Edits to a minibinder against a DUF952 protein

The starting design is a helical minibinder of 94 residues, modelled against a DUF952 domain-containing protein from an Armatimonadota bacterium. Every structure here is computed, and every gain, loss or lack of change in binding is likewise an estimate rather than a measurement.

Target: MESLYHITTGRDWEAAVASDTPYTLSTLGKTLDEVGFIHCSFAGQVARIANHFYRDQTGLVLLTIDPARLQSPVKVESVAGTDEQFPHLYGPLHPEAVVSCQEFAPGPDGVFTFGVRSES

Starting design: MTLEEQKEYIRQLAKDFRELKARNMVKDFWLAMAGDSEEFLRLLREIARDNPNPLFKELSDKGYALIDANIYTYDEKFDEFYEVLEKAYKEVNQ

Modelled complex:
């Protein structure tokens, strides 16, 4: 499975790293316990989500997750009423599975970019 | 869409939203609509145009509000749309 991604705040990620505890948030304002899984995304989903739903947010980081290092299962689940699937992590995210934590902000034009490979 | 196709769309949409709610996938639906909401909104507008019961205009308006939501309000807007959708479901099945 290719890398997974999770958008969160630097504050929330640093809190988990600083306390040496697993990360247990699913999305901004909701916990793993409330939702049942941590909401992740594939590379091709990252920029769209950021540009449409996180445009008013500051202090974001993008976590790059190596699924081979995860201690909990990932399920790729289809969204009823749509043609899209999202990867869900059914358990805490341990820091050793996160291979990159990058400050994530829009470019000078106000647009987030990420994960673009090549066009066919 | 024919009238019967519009009724079937409402029935299927109600089933999908019940599933999304039961599986805690409200955020997933909202995120999926970020890049693919035009058909959803167009169909709601068509139904509202073709059906004089003001319930269907309300459904369309709540659909737009859901698509325009943000990371903090999507859950509330989903529930508001869902409430109207269940009324629409009852209307098409009377």
């Amino acid at each position: 499975m290719e890398s997974l991604y999770h958008i969160t705040t630097g504050r929330d990620w640093e809190a988990a790293v600083a306390s040496d505890t697993p990360y247990t948030l699913s999305t901004l304002g909701k916990t793993l316990d409330e939702v049942g899984f941590i909401h992740c995304s594939f590379a091709g989903q990252v920029a769209r989500i950021a540009n449409h739903f996180y445009r008013d947010q500051t202090g974001l980081v993008l976590l790059t997750i190596d699924p081979a290092r995860l201690q909990s299962p990932v399920k790729v689940e289809s969204v009823a009423g749509t043609d899209e699937q999202f990867p869900h992590l059914y358990g805490p995210l341990h820091p050793e599975a996160v291979v990159s934590c990058q400050e994530f902000a829009p470019g000078p034009d106000g647009v987030f970019t990420f994960g673009v490979r090549s066009e066919s | 869409m024919t009238l019967e196709e519009q009724k079937e769309y409402i029935r299927q949409l109600a089933k999908d939203f019940r599933e999304l709610k039961a599986r805690n996938m409200v955020k997933d639906f909202w995120l999926a609509m970020a890049g693919d909401s035009e058909e959803f909104l167009r169909l709601l507008r068509e139904i509202a145009r073709d059906n004089p019961n003001p319930l269907f205009k309300e459904l369309s308006d709540k659909g737009y509000a859901l698509i325009d939501a943000n990371i903090y309000t999507y859950d509330e807007k989903f529930d508001e749309f869902y409430e109207v959708l269940e009324k629409a479901y009852k209307e098409v099945n009377q």

Helix 1 of the binder rests D16, E19 and L20 against the target loop around A80 and G81, and its R23 forms a salt bridge with target E77. After a short turn at N24, the binder's helix 2 runs from M25 to A34 across a surface that includes target H39, I49, F53, V79, F86 and H88. Further along the binder chain, I71, Y72 and D75 reach target L28, Q57 and K30, respectively. Each design below is built on the incumbent, the best design so far, and compared with it. Edited positions are always the binder's.

Design 1. The edits are D to S at position 28 and I to L at position 71. D28, in helix 2, hydrogen-bonds to target H39 and H88 and lies against target V79 and F86, while the loop residue I71 touches target L28. In this variant, the predicted interaction with the target is greatly weakened. The binder no longer has a reliably modelled placement, so no new contacts can be read. Serine probably lacks the reach and charge to engage the histidines, though the edit at 71 may contribute. The starting design remains the incumbent.

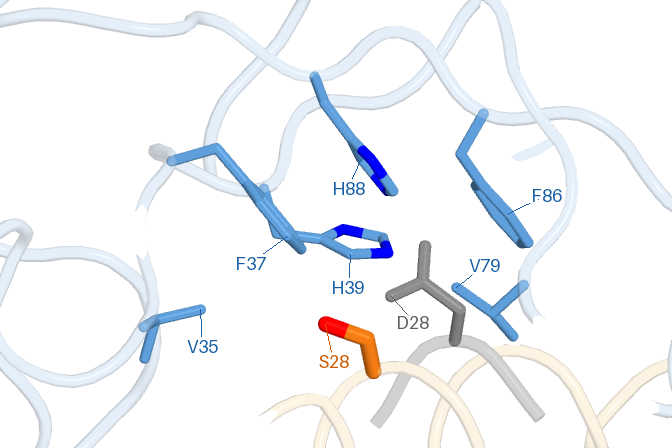
D to S at position 28 near target H39, V79, F86 and H88, with the old side chain gray, the new one orange and target residues blue. These views use one predicted model apiece and draw its polar contacts as dashes; some don't hold up in repeat predictions, and the text doesn't count them.

Design 2. The edit is N to E at position 24, in the turn before helix 2. N24 sits against target V35 and hydrogen-bonds to its backbone. Bearing this substitution, the binder is predicted to bind the target less strongly. E24 only grazes target E34, V35 and F37, and the hydrogen bond is gone. An asparagine amide can donate to a backbone carbonyl, which a carboxylate cannot, and the nearby target E34 may also repel the new charge. The edit is dropped.

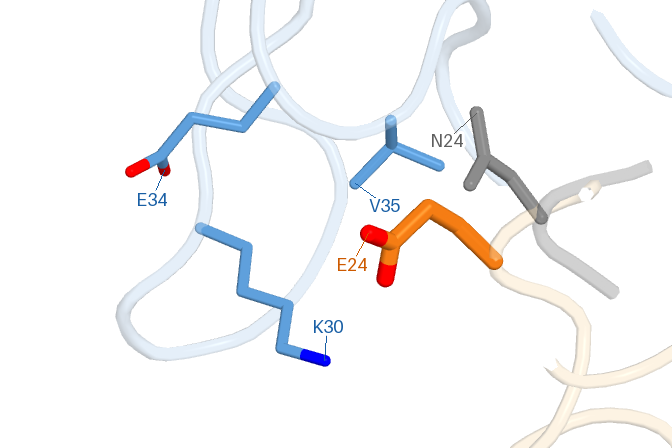
N to E at position 24, with target K30, E34 and V35.

Design 3. The edits are A to H at position 34 and D to E at position 75. A34, in helix 2, touches target R48 and H52, and D75, in helix 5, forms a salt bridge with target K30. When both are introduced into the incumbent, predicted binding is improved. H34 lies against target H52 and E75 keeps the salt bridge, while binder L31 slips away from target F53. The ring may offer more surface than a methyl group, or the longer acid may reach the lysine more comfortably, but the contacts do not settle the matter. This design becomes the incumbent.

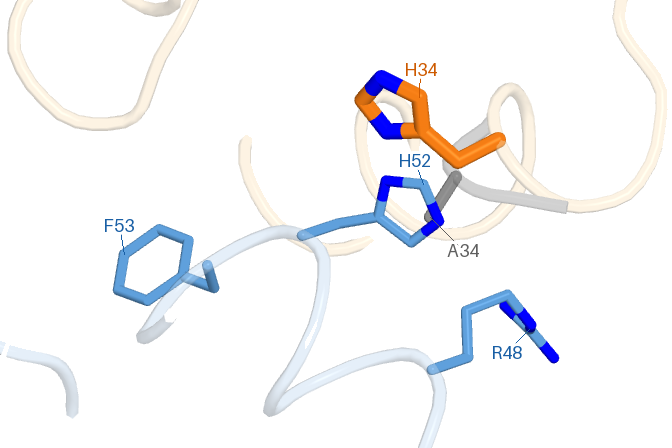
A to H at position 34, with target R48, H52 and F53.

Design 4. The edits are D to E at position 28 and L to Q at position 31, both in helix 2. D28 bonds to target H39 and H88. L31 nestles against target I49 and F86, and its backbone hydrogen-bonds to target R48. One would expect this variant to bind the target far more weakly than the incumbent. No dependable bound arrangement emerges. Glutamate keeps the charge but may be too long for the site, and glutamine puts a polar amide on a hydrophobic patch. Either could account for the loss, and neither is kept.

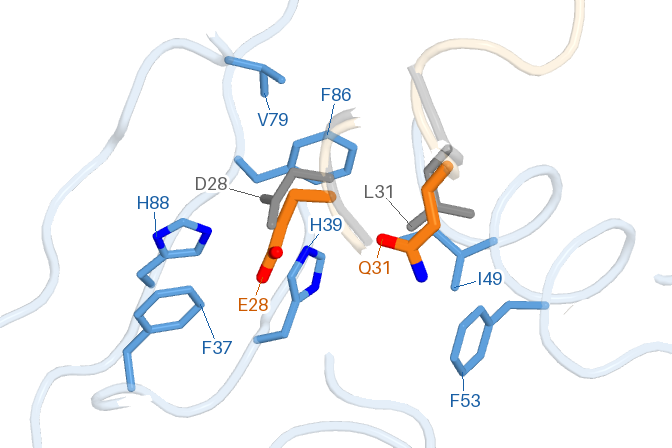
L to Q at position 31 and D to E at position 28, laid onto the earlier design's pose, with target H39, I49, F86 and H88.

Design 5. The edits are N to V at position 24 and A to S at position 32. N24 bonds to the backbone of target V35, and A32, in helix 2, touches target T82 and E84. In this variant, the modelled interaction is weakened. V24 still meets target V35 but cannot make the hydrogen bond. S32 keeps alanine's neighbours and adds a hydrogen bond to target E84. Binder L31 regains target F53, and binder M33 loses target T82. The missing bond at 24 is a plausible cause, as in design 2, although serine may share responsibility. The incumbent stands.

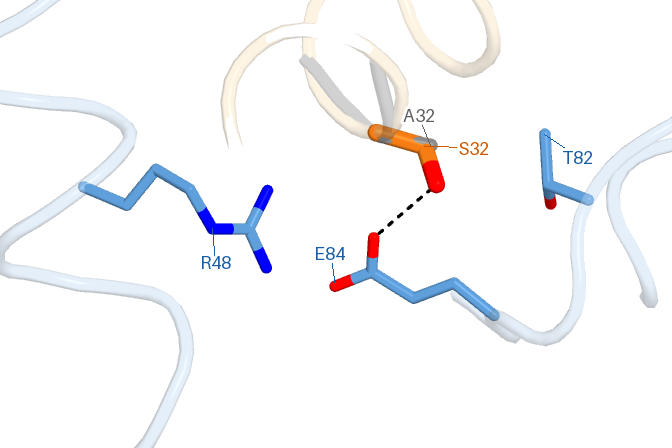
A to S at position 32, with target R48, T82 and E84.

Design 6. The edits are L to S at position 31 and H to Y at position 34. L31 covers target I49 and F86, and H34 rests on target H52. Bearing these substitutions, the binder is expected to bind less strongly. S31 retains the backbone hydrogen bond to target R48 but none of leucine's packing. Y34 spreads over target R48, N51 and H52. The backbone of binder W30 now bonds to target H52, while binder M33 leaves target T82. The added contacts probably fail to repay the uncovering of the hydrophobic patch, though tyrosine's own effect is unresolved. Both edits are discarded.

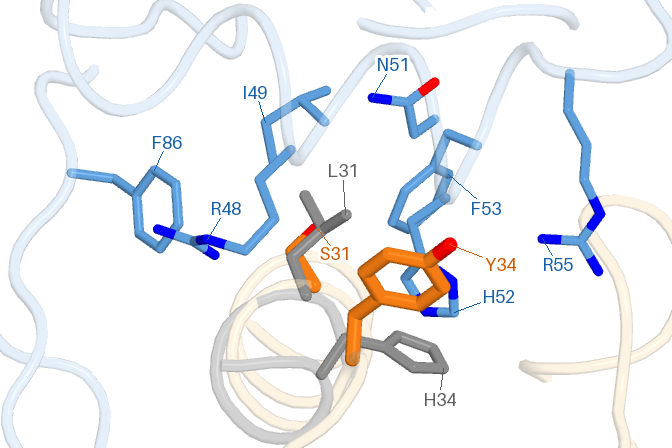
L to S at position 31 and H to Y at position 34, with target R48, I49, N51, H52 and F86.

Design 7. The edit is I to Q at position 71. In the incumbent, this loop isoleucine leans on target F53. When glutamine is introduced, computed binding is improved. Q71 stays against target F53 and adds a hydrogen bond to its backbone. Helix 2 of the binder also picks up contacts: K27 with target L28, F29 with target V79, and L31 with target R48. The site seems to suit a long, flexible side chain that can lie along the ring and still present a polar tip. This design becomes the incumbent.

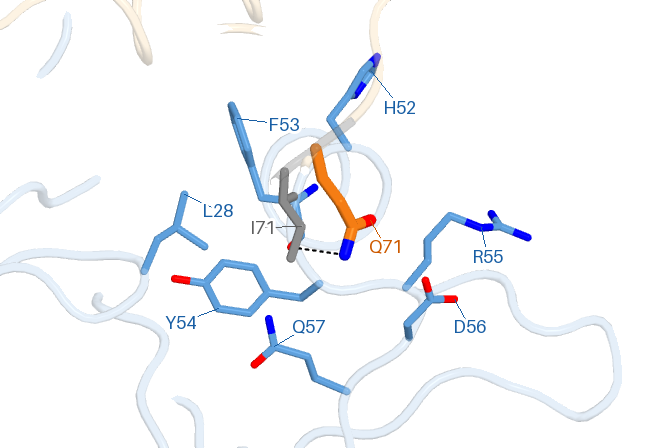
I to Q at position 71, with target L28, F53, D56 and Q57.

Design 8. The edit is A to Q at position 32, where the alanine now touches target T82. One would expect this variant to bind much more weakly than the incumbent. The modelled binder finds no convincing position on the target. Since this edit is made alone, the loss belongs to position 32. The likely reason is that helix 2 passes close to the target here, leaving room for a methyl group but not a glutamine. Alanine stays.

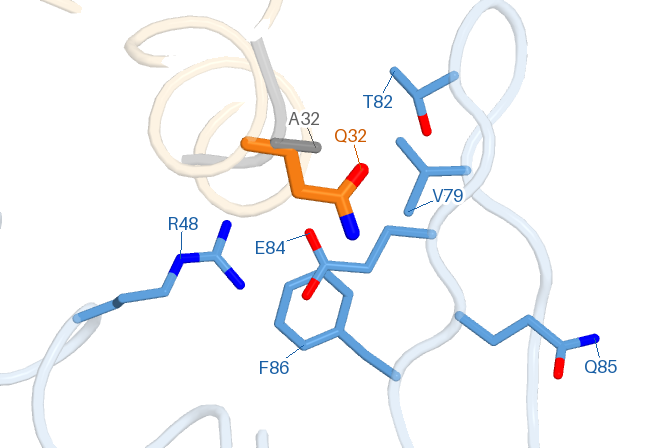
A to Q at position 32, laid onto the earlier design's pose, with target T82, E84 and F86.

Design 9. The edits are D to N at position 16 and A to R at position 32. D16, in helix 1, lies against target A80 and G81, and A32 against target T82. In this variant, the predicted interaction is severely weakened. Again the complex is too uncertain to yield contacts. Arginine might in principle pair with target E84, but its bulk probably causes the same crowding as glutamine. The effect of N16 cannot be separated out. Neither edit is carried forward.

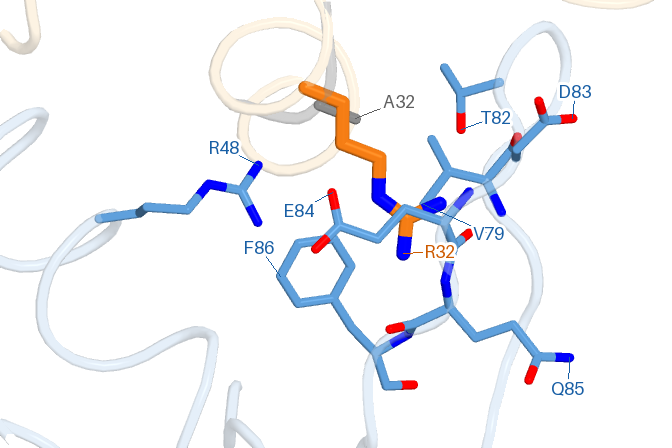
A to R at position 32, laid onto the earlier design's pose, with target R48, T82, D83 and E84.

Design 10. The edit is K to N at position 27, in helix 2. K27 hydrogen-bonds to target T27 and stretches across target T27, L28, H39 and F53. Bearing this substitution, the binder is predicted to bind far less strongly. N27 reaches only target F53. Binder F29 also loses target V79, and the backbone of binder L31 loses its bond to target R48. Asparagine is polar but apparently too short to span the site, and the helix seems to seat less well as a result. The edit is rejected.

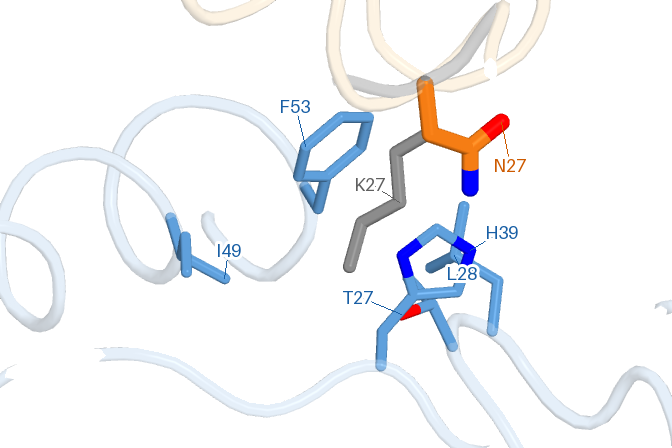
K to N at position 27, with target T27, L28, H39 and F53.

Design 11. The edits are D to W at position 28 and M to Q at position 33. D28 bonds to target H39 and H88, whereas M33, also in helix 2, only brushes target T82. When these are introduced into the incumbent, predicted binding is sharply weakened. No trustworthy model of the complex results. Tryptophan is the likelier cause, because it removes the carboxylate and forces a large ring into its place, though Q33 is not tested alone. The incumbent is unchanged.

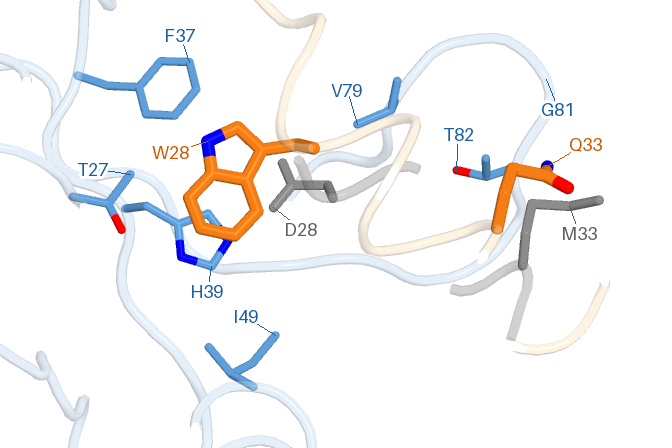
D to W at position 28 and M to Q at position 33, with target F37, H39, V79 and T82.

Design 12. The edits are L to Y at position 20 and Q to V at position 71. L20, in helix 1, touches target A80, and Q71 lies on target F53 and bonds to its backbone. One would expect this variant to bind far more weakly than the incumbent. Y20 contacts target V79 and A80 and hydrogen-bonds to the latter's backbone. However, binder D16 and E19 lose target G81 and A80, respectively, and binder K27 loses target L28. V71 keeps only the packing on target F53. Tyrosine may pry helix 1 off the target loop, while valine gives up the polar tip that glutamine supplies. Both edits are dropped.

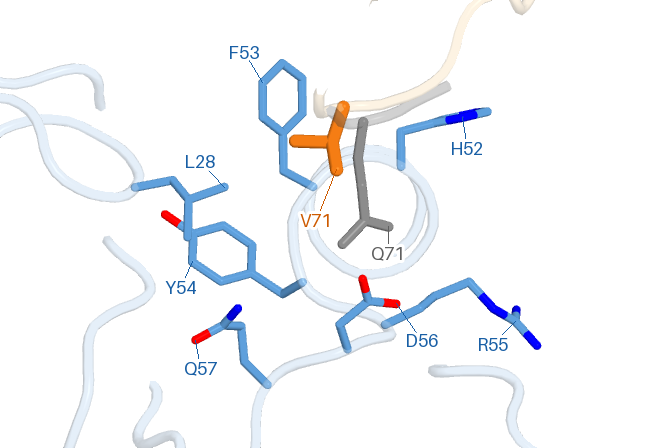
Q to V at position 71, with target L28, F53, D56 and Q57.

Design 13. The edit is F to Q at position 29, in helix 2. F29 lies against target V79 and T82. In this variant, the computed interaction is greatly weakened. Q29 turns instead to target A80, touching it and bonding to its backbone. Binder D16 and E19 lose their contacts with target G81 and A80, and binder M25 loses target V79. The phenyl ring probably helps seat both helices against this loop, a role that a new hydrogen bond does not replace. Phenylalanine stays.

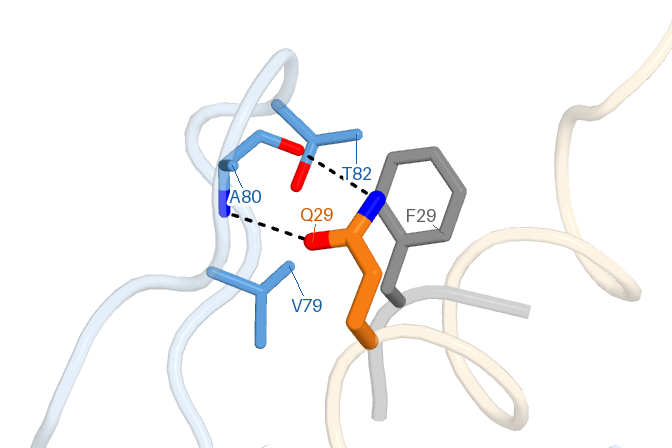
F to Q at position 29, with target V79, A80 and T82.

Design 14. The edits are R to M at position 23 and K to E at position 27. R23, in helix 1, forms a salt bridge with target E77. K27 bonds to target T27 and also touches target L28, H39 and F53. Bearing these substitutions, the binder is predicted to bind more strongly. M23 makes only glancing contact with target F37 and E77, while E27 hydrogen-bonds to both target T27 and H39 and still lies against target F53. Elsewhere on the binder, Y72 gains a hydrogen bond to target Q57, Y74 gains one to target K30, and Q71 meets target L28. Binder Q71 loses its bond to the target F53 backbone, and binder N24 its packing on target V35. Glutamate plausibly combines enough reach with a better partner for the histidine, but the credit belongs to the pair of edits. This design becomes the incumbent.

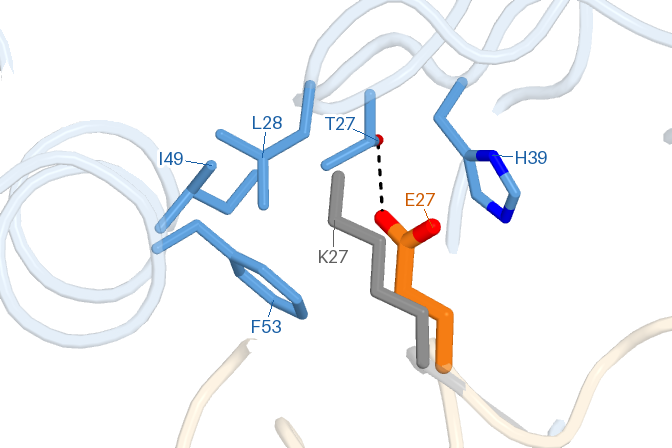
K to E at position 27, with target T27, L28, H39 and F53.

Design 15. The edits are F to M at position 29 and Y to I at position 72. F29 covers target V79 and T82, and the loop residue Y72 hydrogen-bonds to target D56 and Q57 while resting on the former. When these are introduced into the incumbent, modelled binding is greatly weakened. M29 scarcely reaches target V79, and I72 has no consistent partner. Binder D28 also loses target V79, and binder Q71 loses target L28. Methionine seems a poor stand-in for the broad ring, and isoleucine has no hydroxyl to offer, so both may contribute. Neither is kept.

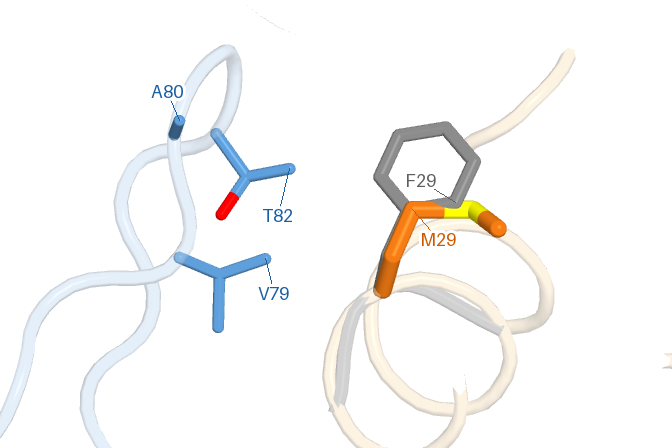
F to M at position 29, with target V79, A80 and T82.

Design 16. The edits are E to R at position 19 and E to F at position 27. E19, in helix 1, touches target A80, and E27 hydrogen-bonds to target T27 and H39. One would expect this variant to bind more weakly than the incumbent. R19 still touches target A80, and F27 lies against target T27, H39 and F53 without hydrogen bonding. Binder N24 regains its packing on target V35, but binder Q71 loses target L28 and binder Y74 its bond to target K30. Filling the space at 27 is probably not enough without a polar end, although the charge reversal at 19 may also matter. The incumbent stands.

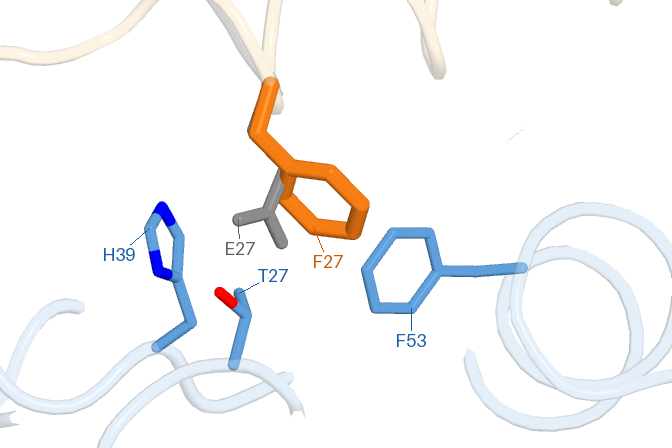
E to F at position 27, with target T27, H39 and F53.

The best design overall is design 14. It carries R to M at position 23, K to E at position 27, A to H at position 34, I to Q at position 71 and D to E at position 75. It is predicted to bind far more strongly than the starting design, with a confidently modelled interface.

Final design: MTLEEQKEYIRQLAKDFRELKAMNMVEDFWLAMHGDSEEFLRLLREIARDNPNPLFKELSDKGYALIDANQYTYEEKFDEFYEVLEKAYKEVNQ

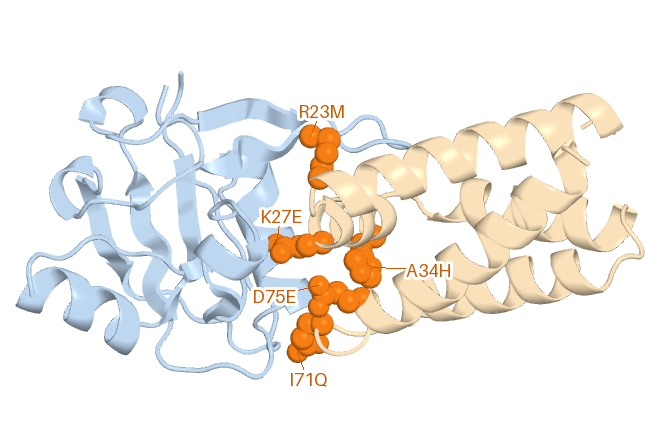
The whole final complex, with the target pale blue, the binder pale orange and the side chains that differ from the start as orange spheres.

The predictions favor a binder whose helix 2 carries the interface. At binder position 27 they favor a long side chain with a polar end, with glutamate bonding to target T27 and H39 in the best design. Position 28 appears to need a short acid between target H39 and H88, and position 31 a hydrophobic side chain over target I49 and F86, though every replacement at these positions comes with a second edit. Position 29 favors an aromatic ring on target V79 and T82, and position 32 a side chain as small as alanine.

Around this core, the predictions favor asparagine at binder position 24 for the backbone of target V35. They also favor glutamine at 71, which in the final model lies on target L28 and F53 and bonds to target D56. The best design keeps tyrosine at 72 for target D56 and Q57, histidine at 34 against target H52, and glutamate at 75 for target K30, and it does without the salt bridge to target E77. The predictions argue against bulk at 32, shortening at 27, and polar side chains at 29 or 31. A new hydrogen bond is a poor guide on its own, since several designs gain one and are still predicted to bind less well.